Student: What is the target?

Tutor: A YceD family protein from an uncultured Subdoligranulum species.

Student: And the site?

Tutor: A surface of helices, loops and some strand, mixing charged and hydrophobic side chains. Every structure and binding verdict here comes from computation rather than experiment.

Student: The target sequence is: MQFDLRSFLENARVPYQAHFLADLSQADFGSFALSAPAECDFSATPTAEGAALLLCVKAQIEAECARCLEPIHRQYDFQREYLVRMRDVEDPDFELPCQEKGCLDLNELVFQELVFEVPAVLLCSADCQGLCPICGKKKVAGCTCHSADDAAPVDARLSILKQLLS

The starting 90-residue minibinder, which has no reliable pose, is: MRRRRRRRSEEEEERRRLRRLQRRLLLKILLEMLSEGPPENRKKRKKLNQIFQRSKSGKKAMKKIEEYFEFHFPNNDYWEELKEFFNKFA

Structure prediction before any mutation:
Amino acid sequence: MQFDLRSFLENARVPYQAHFLADLSQADFGSFALSAPAECDFSATPTAEGAALLLCVKAQIEAECARCLEPIHRQYDFQREYLVRMRDVEDPDFELPCQEKGCLDLNELVFQELVFEVPAVLLCSADCQGLCPICGKKKVAGCTCHSADDAAPVDARLSILKQLLS
Amino acid sequence: MRRRRRRRSEEEEERRRLRRLQRRLLLKILLEMLSEGPPENRKKRKKLNQIFQRSKSGKKAMKKIEEYFEFHFPNNDYWEELKEFFNKFA
Repeated sequence: MQFDLRSFLENARVPYQAHFLADLSQADFGSFALSAPAECDFSATPTAEGAALLLCVKAQIEAECARCLEPIHRQYDFQREYLVRMRDVEDPDFELPCQEKGCLDLNELVFQELVFEVPAVLLCSADCQGLCPICGKKKVAGCTCHSADDAAPVDARLSILKQLLS
Repeated sequence: MRRRRRRRSEEEEERRRLRRLQRRLLLKILLEMLSEGPPENRKKRKKLNQIFQRSKSGKKAMKKIEEYFEFHFPNNDYWEELKEFFNKFA
């Protein structure tokens, strides 16, 4: 789904609106996946300084608990507002996924906003202690095994960031 | 010549895409780690998110976020590691 943001900023006199399904089933989110296309609404409204963009996203995600690997199913329903100007479109560090011609890739925008909205570490419960590395049972109940993992605990979120450094 | 220019343009777009994703992941993880902090810091965490959401330039956003974090969270246990990420993804 493409939106000609440059042309809109230059020429538009009336709002633009679109409802679309973003098929992100083949996208690599790392820790989660979409089981169905994301239901999206996009609008753009001319302003004195440029344009006001609104993106609304409804998505069903599937993941595994970061500690115990139990399946997790979550629904996310969110919106984002962007105030853009022509000089923003021409900035090579513009945070919106604009191509060289100033066309905004709405599927990529939905992908980027889902990466931000969905927690990096999803847990089946806030109190999840994960699995015992020796017996494979949840540590909360029934595990009597002793583990050496208390010597150097690594936050899963920090491990994700360390992978990005390479 | 034309094929060479197309390939360089496609490589540059992918590099920008990757950089945008890296910045989003860094900020998301930063905000999640800080949400475990004391409730008195809720306004500061909200401000970090606002800086990112309101900025149109990823480099400027990361620099502002780094400056804000350094000023308001100077004793965070992960600060030395986070500095490395800010330097990488600016």

Is a binder with tryptophan in place of Lys59 and methionine in place of Leu82 an upgrade or a downgrade?

Tutor: A predicted downgrade. Neither version docks convincingly, so contacts cannot explain it.

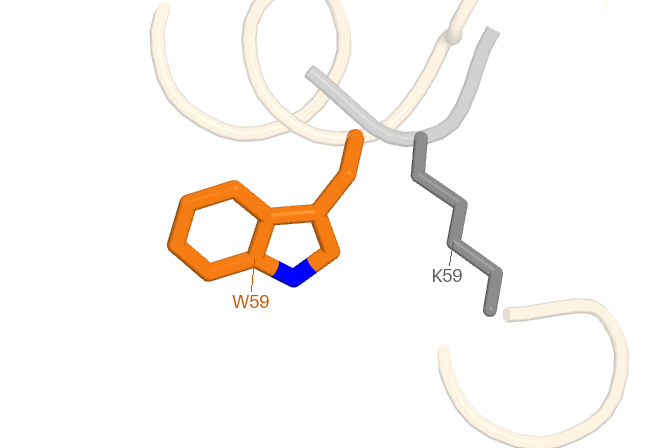
Tryptophan in place of Lys59, with the old binder overlaid on the new pose and no target residue nearby; close-ups show old side chains gray, new ones orange and target residues blue. These views use one predicted model apiece and draw its polar contacts as dashes; the description keeps to bonds found in a majority of the models.

Student: Is binding impaired by glutamine in place of Arg17 and tryptophan in place of Tyr78?

Tutor: Yes, in the prediction. Again there is no dependable pose to interpret, and the starting sequence remains the working design.

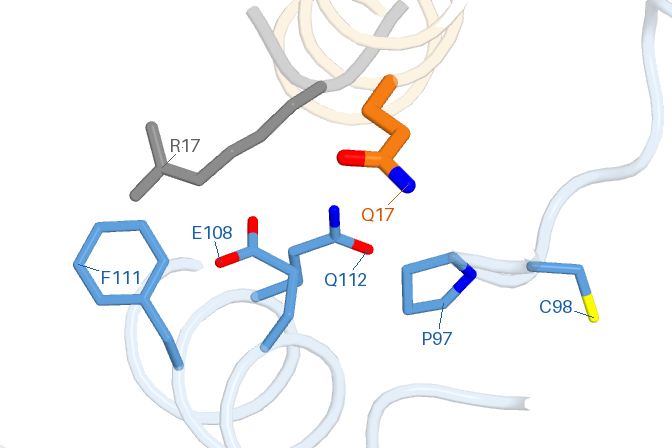
Glutamine in place of Arg17, with target Glu108, Phe111 and Gln112.

Student: Will the target be bound less tightly with alanine in place of Lys44, arginine in place of Gln53 and serine in place of Gly58?

Tutor: No, far more tightly, as modelled. A credible pose emerges. Arg53 forms a salt bridge with target Glu113 and lies against Phe116 and the like-charged Arg80. Ser58 hydrogen-bonds to target Glu95, while Ala44 makes no lasting contact. The polar pairings may anchor the binder, though credit is shared. This becomes the working design.

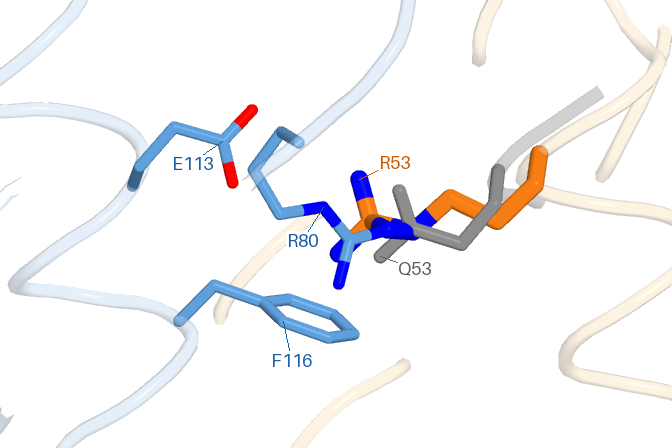
Arginine in place of Gln53, with target Arg80, Glu113 and Phe116.

Student: How's binding affected by tryptophan in place of Arg24 and asparagine in place of Arg53?

Tutor: Very negatively, by prediction. The pose becomes unreliable. Both arginines paired with target Glu113, and Arg24 also with Glu95; neutral replacements cannot balance those acids.

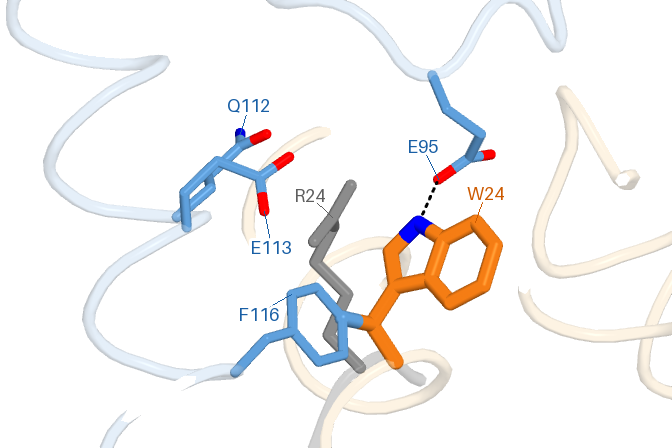
Tryptophan in place of Arg24, with target Glu95, Gln112, Glu113 and Phe116.

Student: Upgrade or downgrade: phenylalanine in place of Leu21 and methionine in place of Glu36?

Tutor: A large predicted downgrade, with no settled pose. Leu21 nestled against target Phe111 and Gln112, where a ring may be too bulky, and methionine cannot keep Glu36's salt bridge to target Arg157.

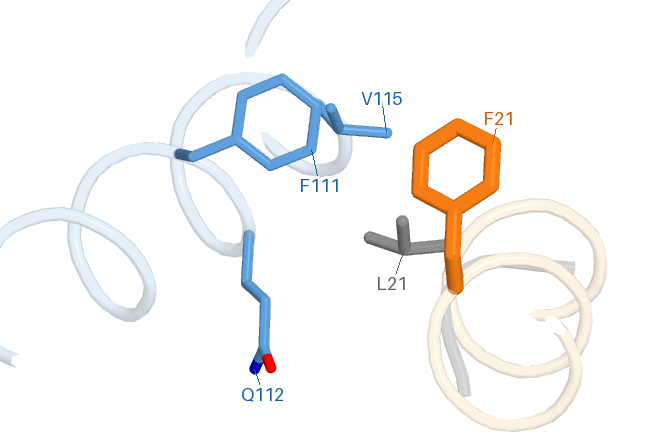
Phenylalanine in place of Leu21, overlaid on the earlier pose, with target Phe111, Gln112 and Val115.

Student: Do asparagine in place of Glu32 and serine in place of Lys56 impair binding?

Tutor: Yes, severely in the model, and docking becomes uncertain. Glu32 hydrogen-bonded to the backbone of target Ala120; Lys56 did likewise with Leu83 and lay against Asp88. Shorter side chains may not reach.

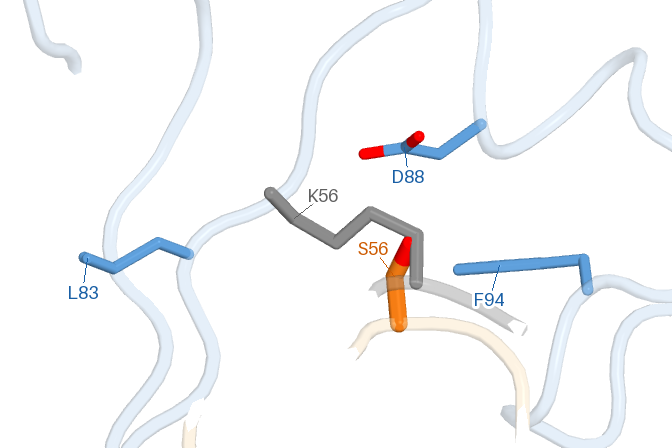
Serine in place of Lys56, with target Leu83, Asp88 and Phe94.

Student: Is the target held less tightly with glutamate in place of Arg16 and isoleucine in place of Ser57?

Tutor: Yes, much less tightly, the prediction says, with no trustworthy pose. Arg16 grazed target Pro92, and Ser57 sat against Asp93. That acidic loop might repel glutamate or be crowded by branched isoleucine.

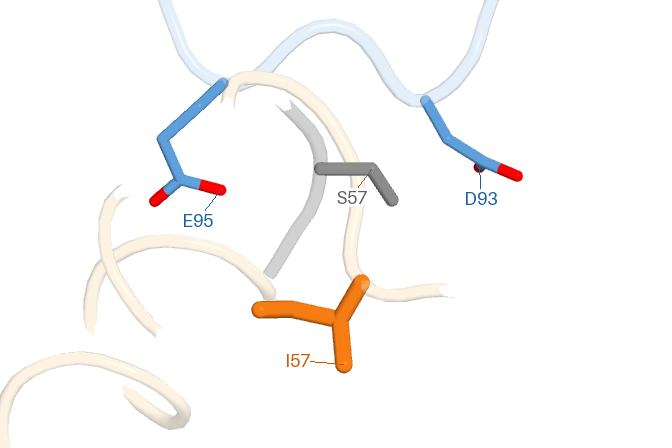
Isoleucine in place of Ser57, overlaid on the earlier pose, with target Asp93 and Glu95.

Student: How's binding affected by lysine in place of Arg24 and histidine in place of Leu26?

Tutor: Very negatively, as computed; the pose is again doubtful. Lysine keeps the charge but may not span target Glu95 and Glu113 as arginine did. Polar histidine may also suit target Leu161 less than leucine.

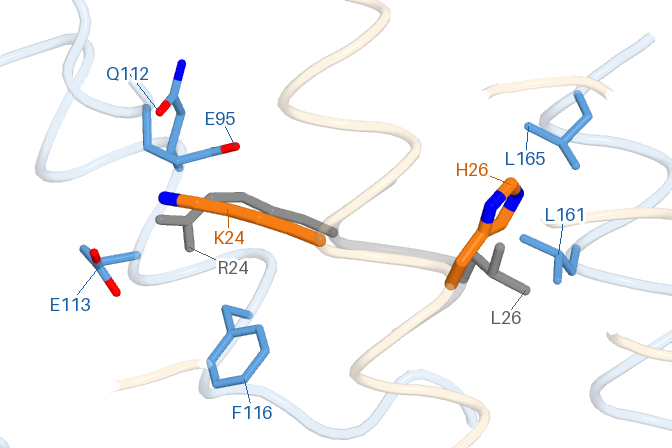
Lysine in place of Arg24 and histidine in place of Leu26, with target Glu95, Glu113 and Leu161.

Student: Are arginine in place of Glu13 and leucine in place of Glu81 an upgrade or a downgrade?

Tutor: A predicted upgrade, and the new working design. Glu13 sat near target Glu100, so the swap plausibly relieves repulsion, though Arg13 only brushes Gln99. Leu81 now grazes target Leu165, and Lys59 gains a salt bridge to target Asp93.

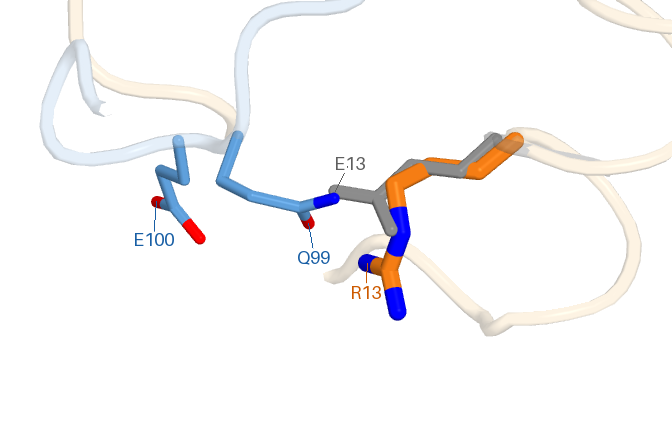
Arginine in place of Glu13, with target Gln99 and Glu100.

Student: Is binding impaired by phenylalanine in place of Met1, methionine in place of Phe52 and glutamine in place of Lys56?

Tutor: Yes, heavily, by prediction. Position 1 stays off the interface, and Met52 still meets target Phe116. Gln56, however, loses the hydrogen bonds to target Leu83 and Glu95 and the packing on Asp88, which may loosen the binder's loop.

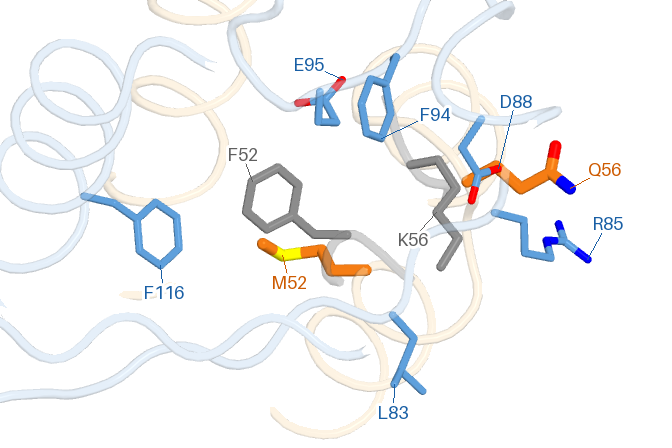
Glutamine in place of Lys56 and methionine in place of Phe52, with target Leu83, Asp88, Glu95 and Phe116.

Student: Will the hold weaken with glycine in place of Arg8, methionine in place of Phe69 and lysine in place of Phe71?

Tutor: No, it is predicted to tighten, so these carry forward. None of these positions touches the target steadily, before or after. Any effect is presumably indirect: Val-like and aromatic packing matters at hydrophobic surfaces, and Leu26, Phe85 and Phe89 gain contacts with target Leu161, Lys162 and Leu165, respectively.

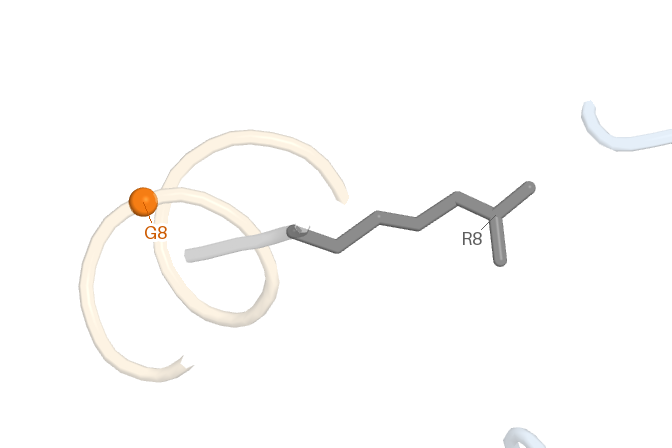
Glycine in place of Arg8, with the old binder overlaid on the new pose and no target residue nearby.

Student: How's binding affected by arginine in place of Glu10 and phenylalanine in place of Met33?

Tutor: Negatively, in the model. Position 10 stays clear of the target. Flexible Met33 lay along target Arg157, which the rigid ring hardly reaches, and Glu36's salt bridge to that arginine disappears.

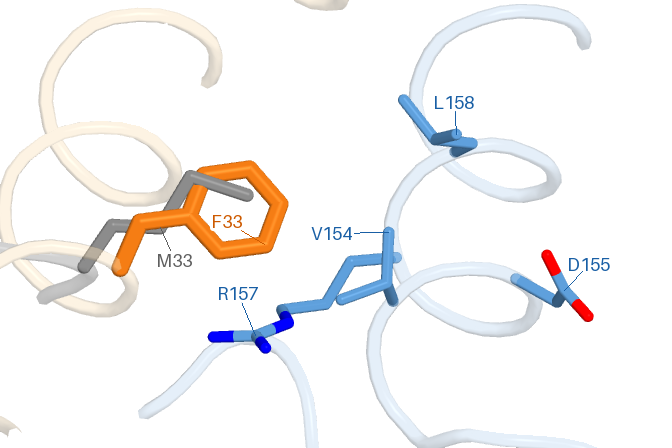
Phenylalanine in place of Met33, with target Asp155, Arg157 and Leu158.

Student: Upgrade or downgrade: asparagine in place of Leu25, lysine in place of Glu36 and alanine in place of Lys59?

Tutor: A predicted downgrade. Asn25 still meets target Leu164, but sets a polar group against a hydrophobic one. Lys36 and Ala59 give up salt bridges to target Arg157 and Asp93, respectively.

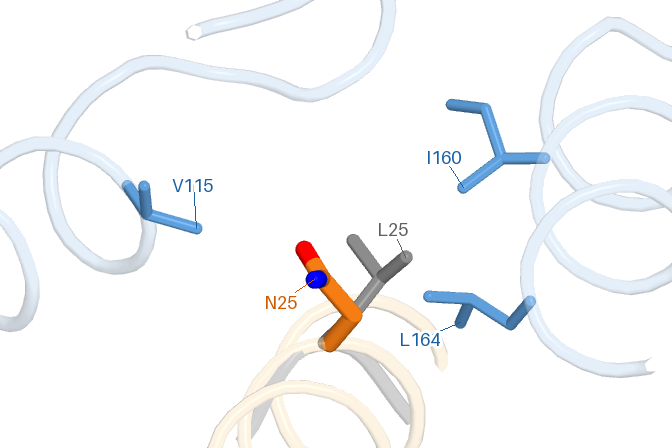
Asparagine in place of Leu25, with target Val115, Ile160 and Leu164.

Student: Is binding impaired by glycine in place of Arg7 and leucines in place of Phe52 and Phe89?

Tutor: Yes, as modelled. Position 7 makes no lasting contact either way. Leu52 largely loses target Phe116, and Leu89 keeps Leu165 but drops Leu164. The smaller side chains probably cover less hydrophobic surface.

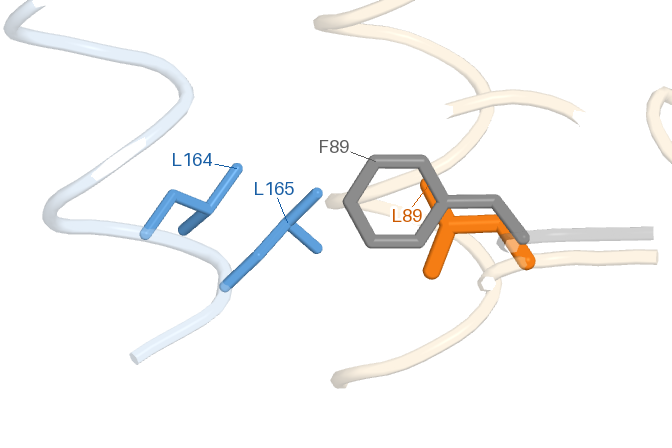
Leucine in place of Phe89, with target Leu164 and Leu165.

Student: Will the target be bound less tightly with arginine in place of Gln22 and alanine in place of Phe85?

Tutor: Yes, far less tightly, by prediction. Position 22 loses only a faint touch on target Leu164. Phe85 spanned target Leu161, Lys162 and Leu165, whereas alanine reaches just Leu165, likely leaving a gap.

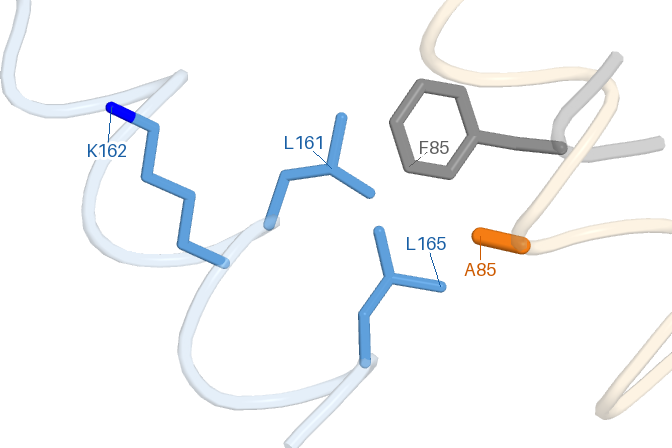
Alanine in place of Phe85, with target Leu161, Lys162 and Leu165.

Student: How's binding affected by methionine in place of Leu25 and tyrosine in place of Lys56?

Tutor: It isn't, really, in the prediction, so the working design stands. Met25 adds target Ile160 to Leu164. Tyr56 keeps lysine's hydrogen bonds and adds packing on target Tyr82, Val84 and Phe94. But Ser57 and Ser58 lose their hold on target Asp93 and Glu95, perhaps cancelling the gains.

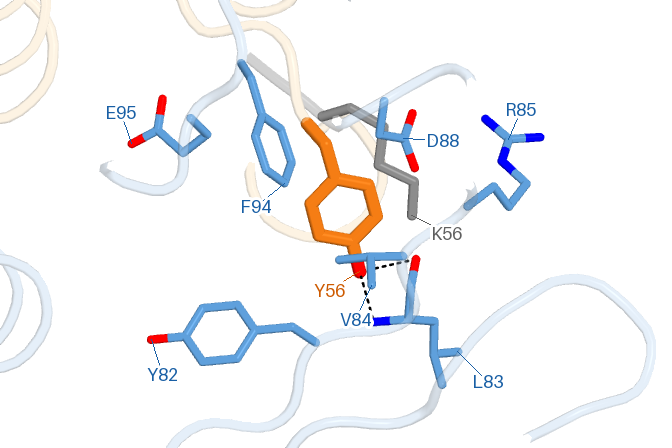
Tyrosine in place of Lys56, with target Tyr82, Leu83, Val84, Asp88 and Phe94.

Student: Are serine in place of Arg3 and leucine in place of Lys59 an upgrade or a downgrade?

Tutor: Neither; a predicted sideways move, and not kept. Position 3 stays off the interface. Leu59 forfeits the salt bridge to target Asp93, suggesting that pairing is dispensable.

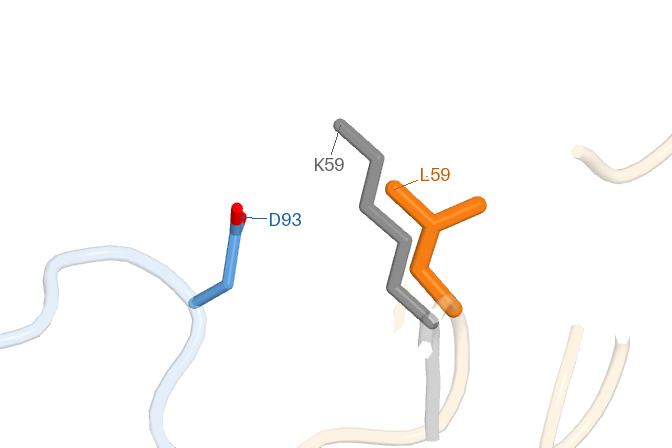
Leucine in place of Lys59, with target Asp93.

Student: Is binding impaired by methionine in place of Leu25 and valine in place of Leu26?

Tutor: Not at all; it's predicted to be enhanced, and both are kept. Met25 again reaches target Ile160 as well as Leu164, and Val26 retains Leu161. Arg24 and Lys28 gain contacts with target Phe116. The pair may seat the helix more snugly, but neither mutation is tested alone.

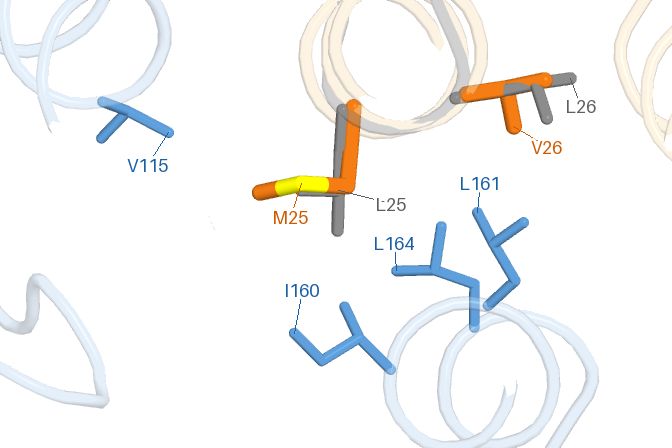
Methionine in place of Leu25 and valine in place of Leu26, with target Ile160, Leu161 and Leu164.

Student: Which design comes out best?

Tutor: That last one, with a confident pose and predicted binding far better than at the start: MRRRRRRGSEEERERRRLRRLQRRMVLKILLEMLSEGPPENRKARKKLNQIFRRSKSSKKAMKKIEEYMEKHFPNNDYWELLKEFFNKFA

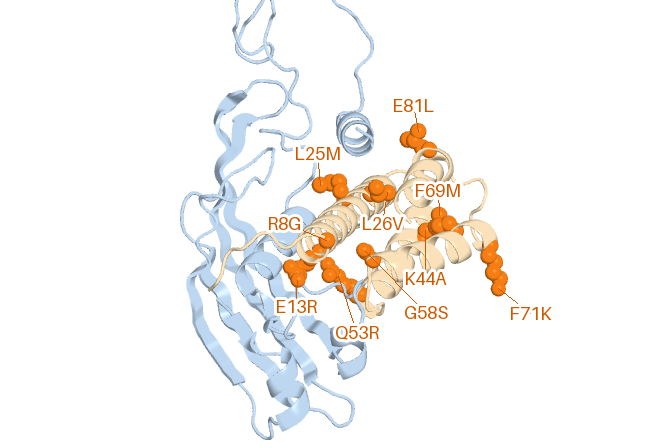
The final complex, target pale blue and binder pale orange, with side chains that differ from the start as orange spheres.

Student: What does this target want from a binder?

Tutor: The predictions favor positive charge facing its acids: Arg24 and Arg53 at target Glu113, with Arg24 also reaching Glu95, and Arg13, Arg16 and Arg17 at Glu100, Asp93 and Glu108. Target Arg157 suits acidic Glu36 and flexible Met33.

They also favor hydrophobic cover: Leu21 on target Phe111, Phe52 on Phe116, and Met25, Val26, Phe85 and Phe89 along the helix from Ile160 to Leu165. Glu32, Ser58 and a long side chain at 56, lysine or tyrosine, supply hydrogen bonds.

Since mutations came in groups, individual roles are inferred, but the predictions argue against replacing Arg24, removing Glu36's charge, shrinking those phenylalanines, adding rings at 21 or 33, or making 25 and 26 polar.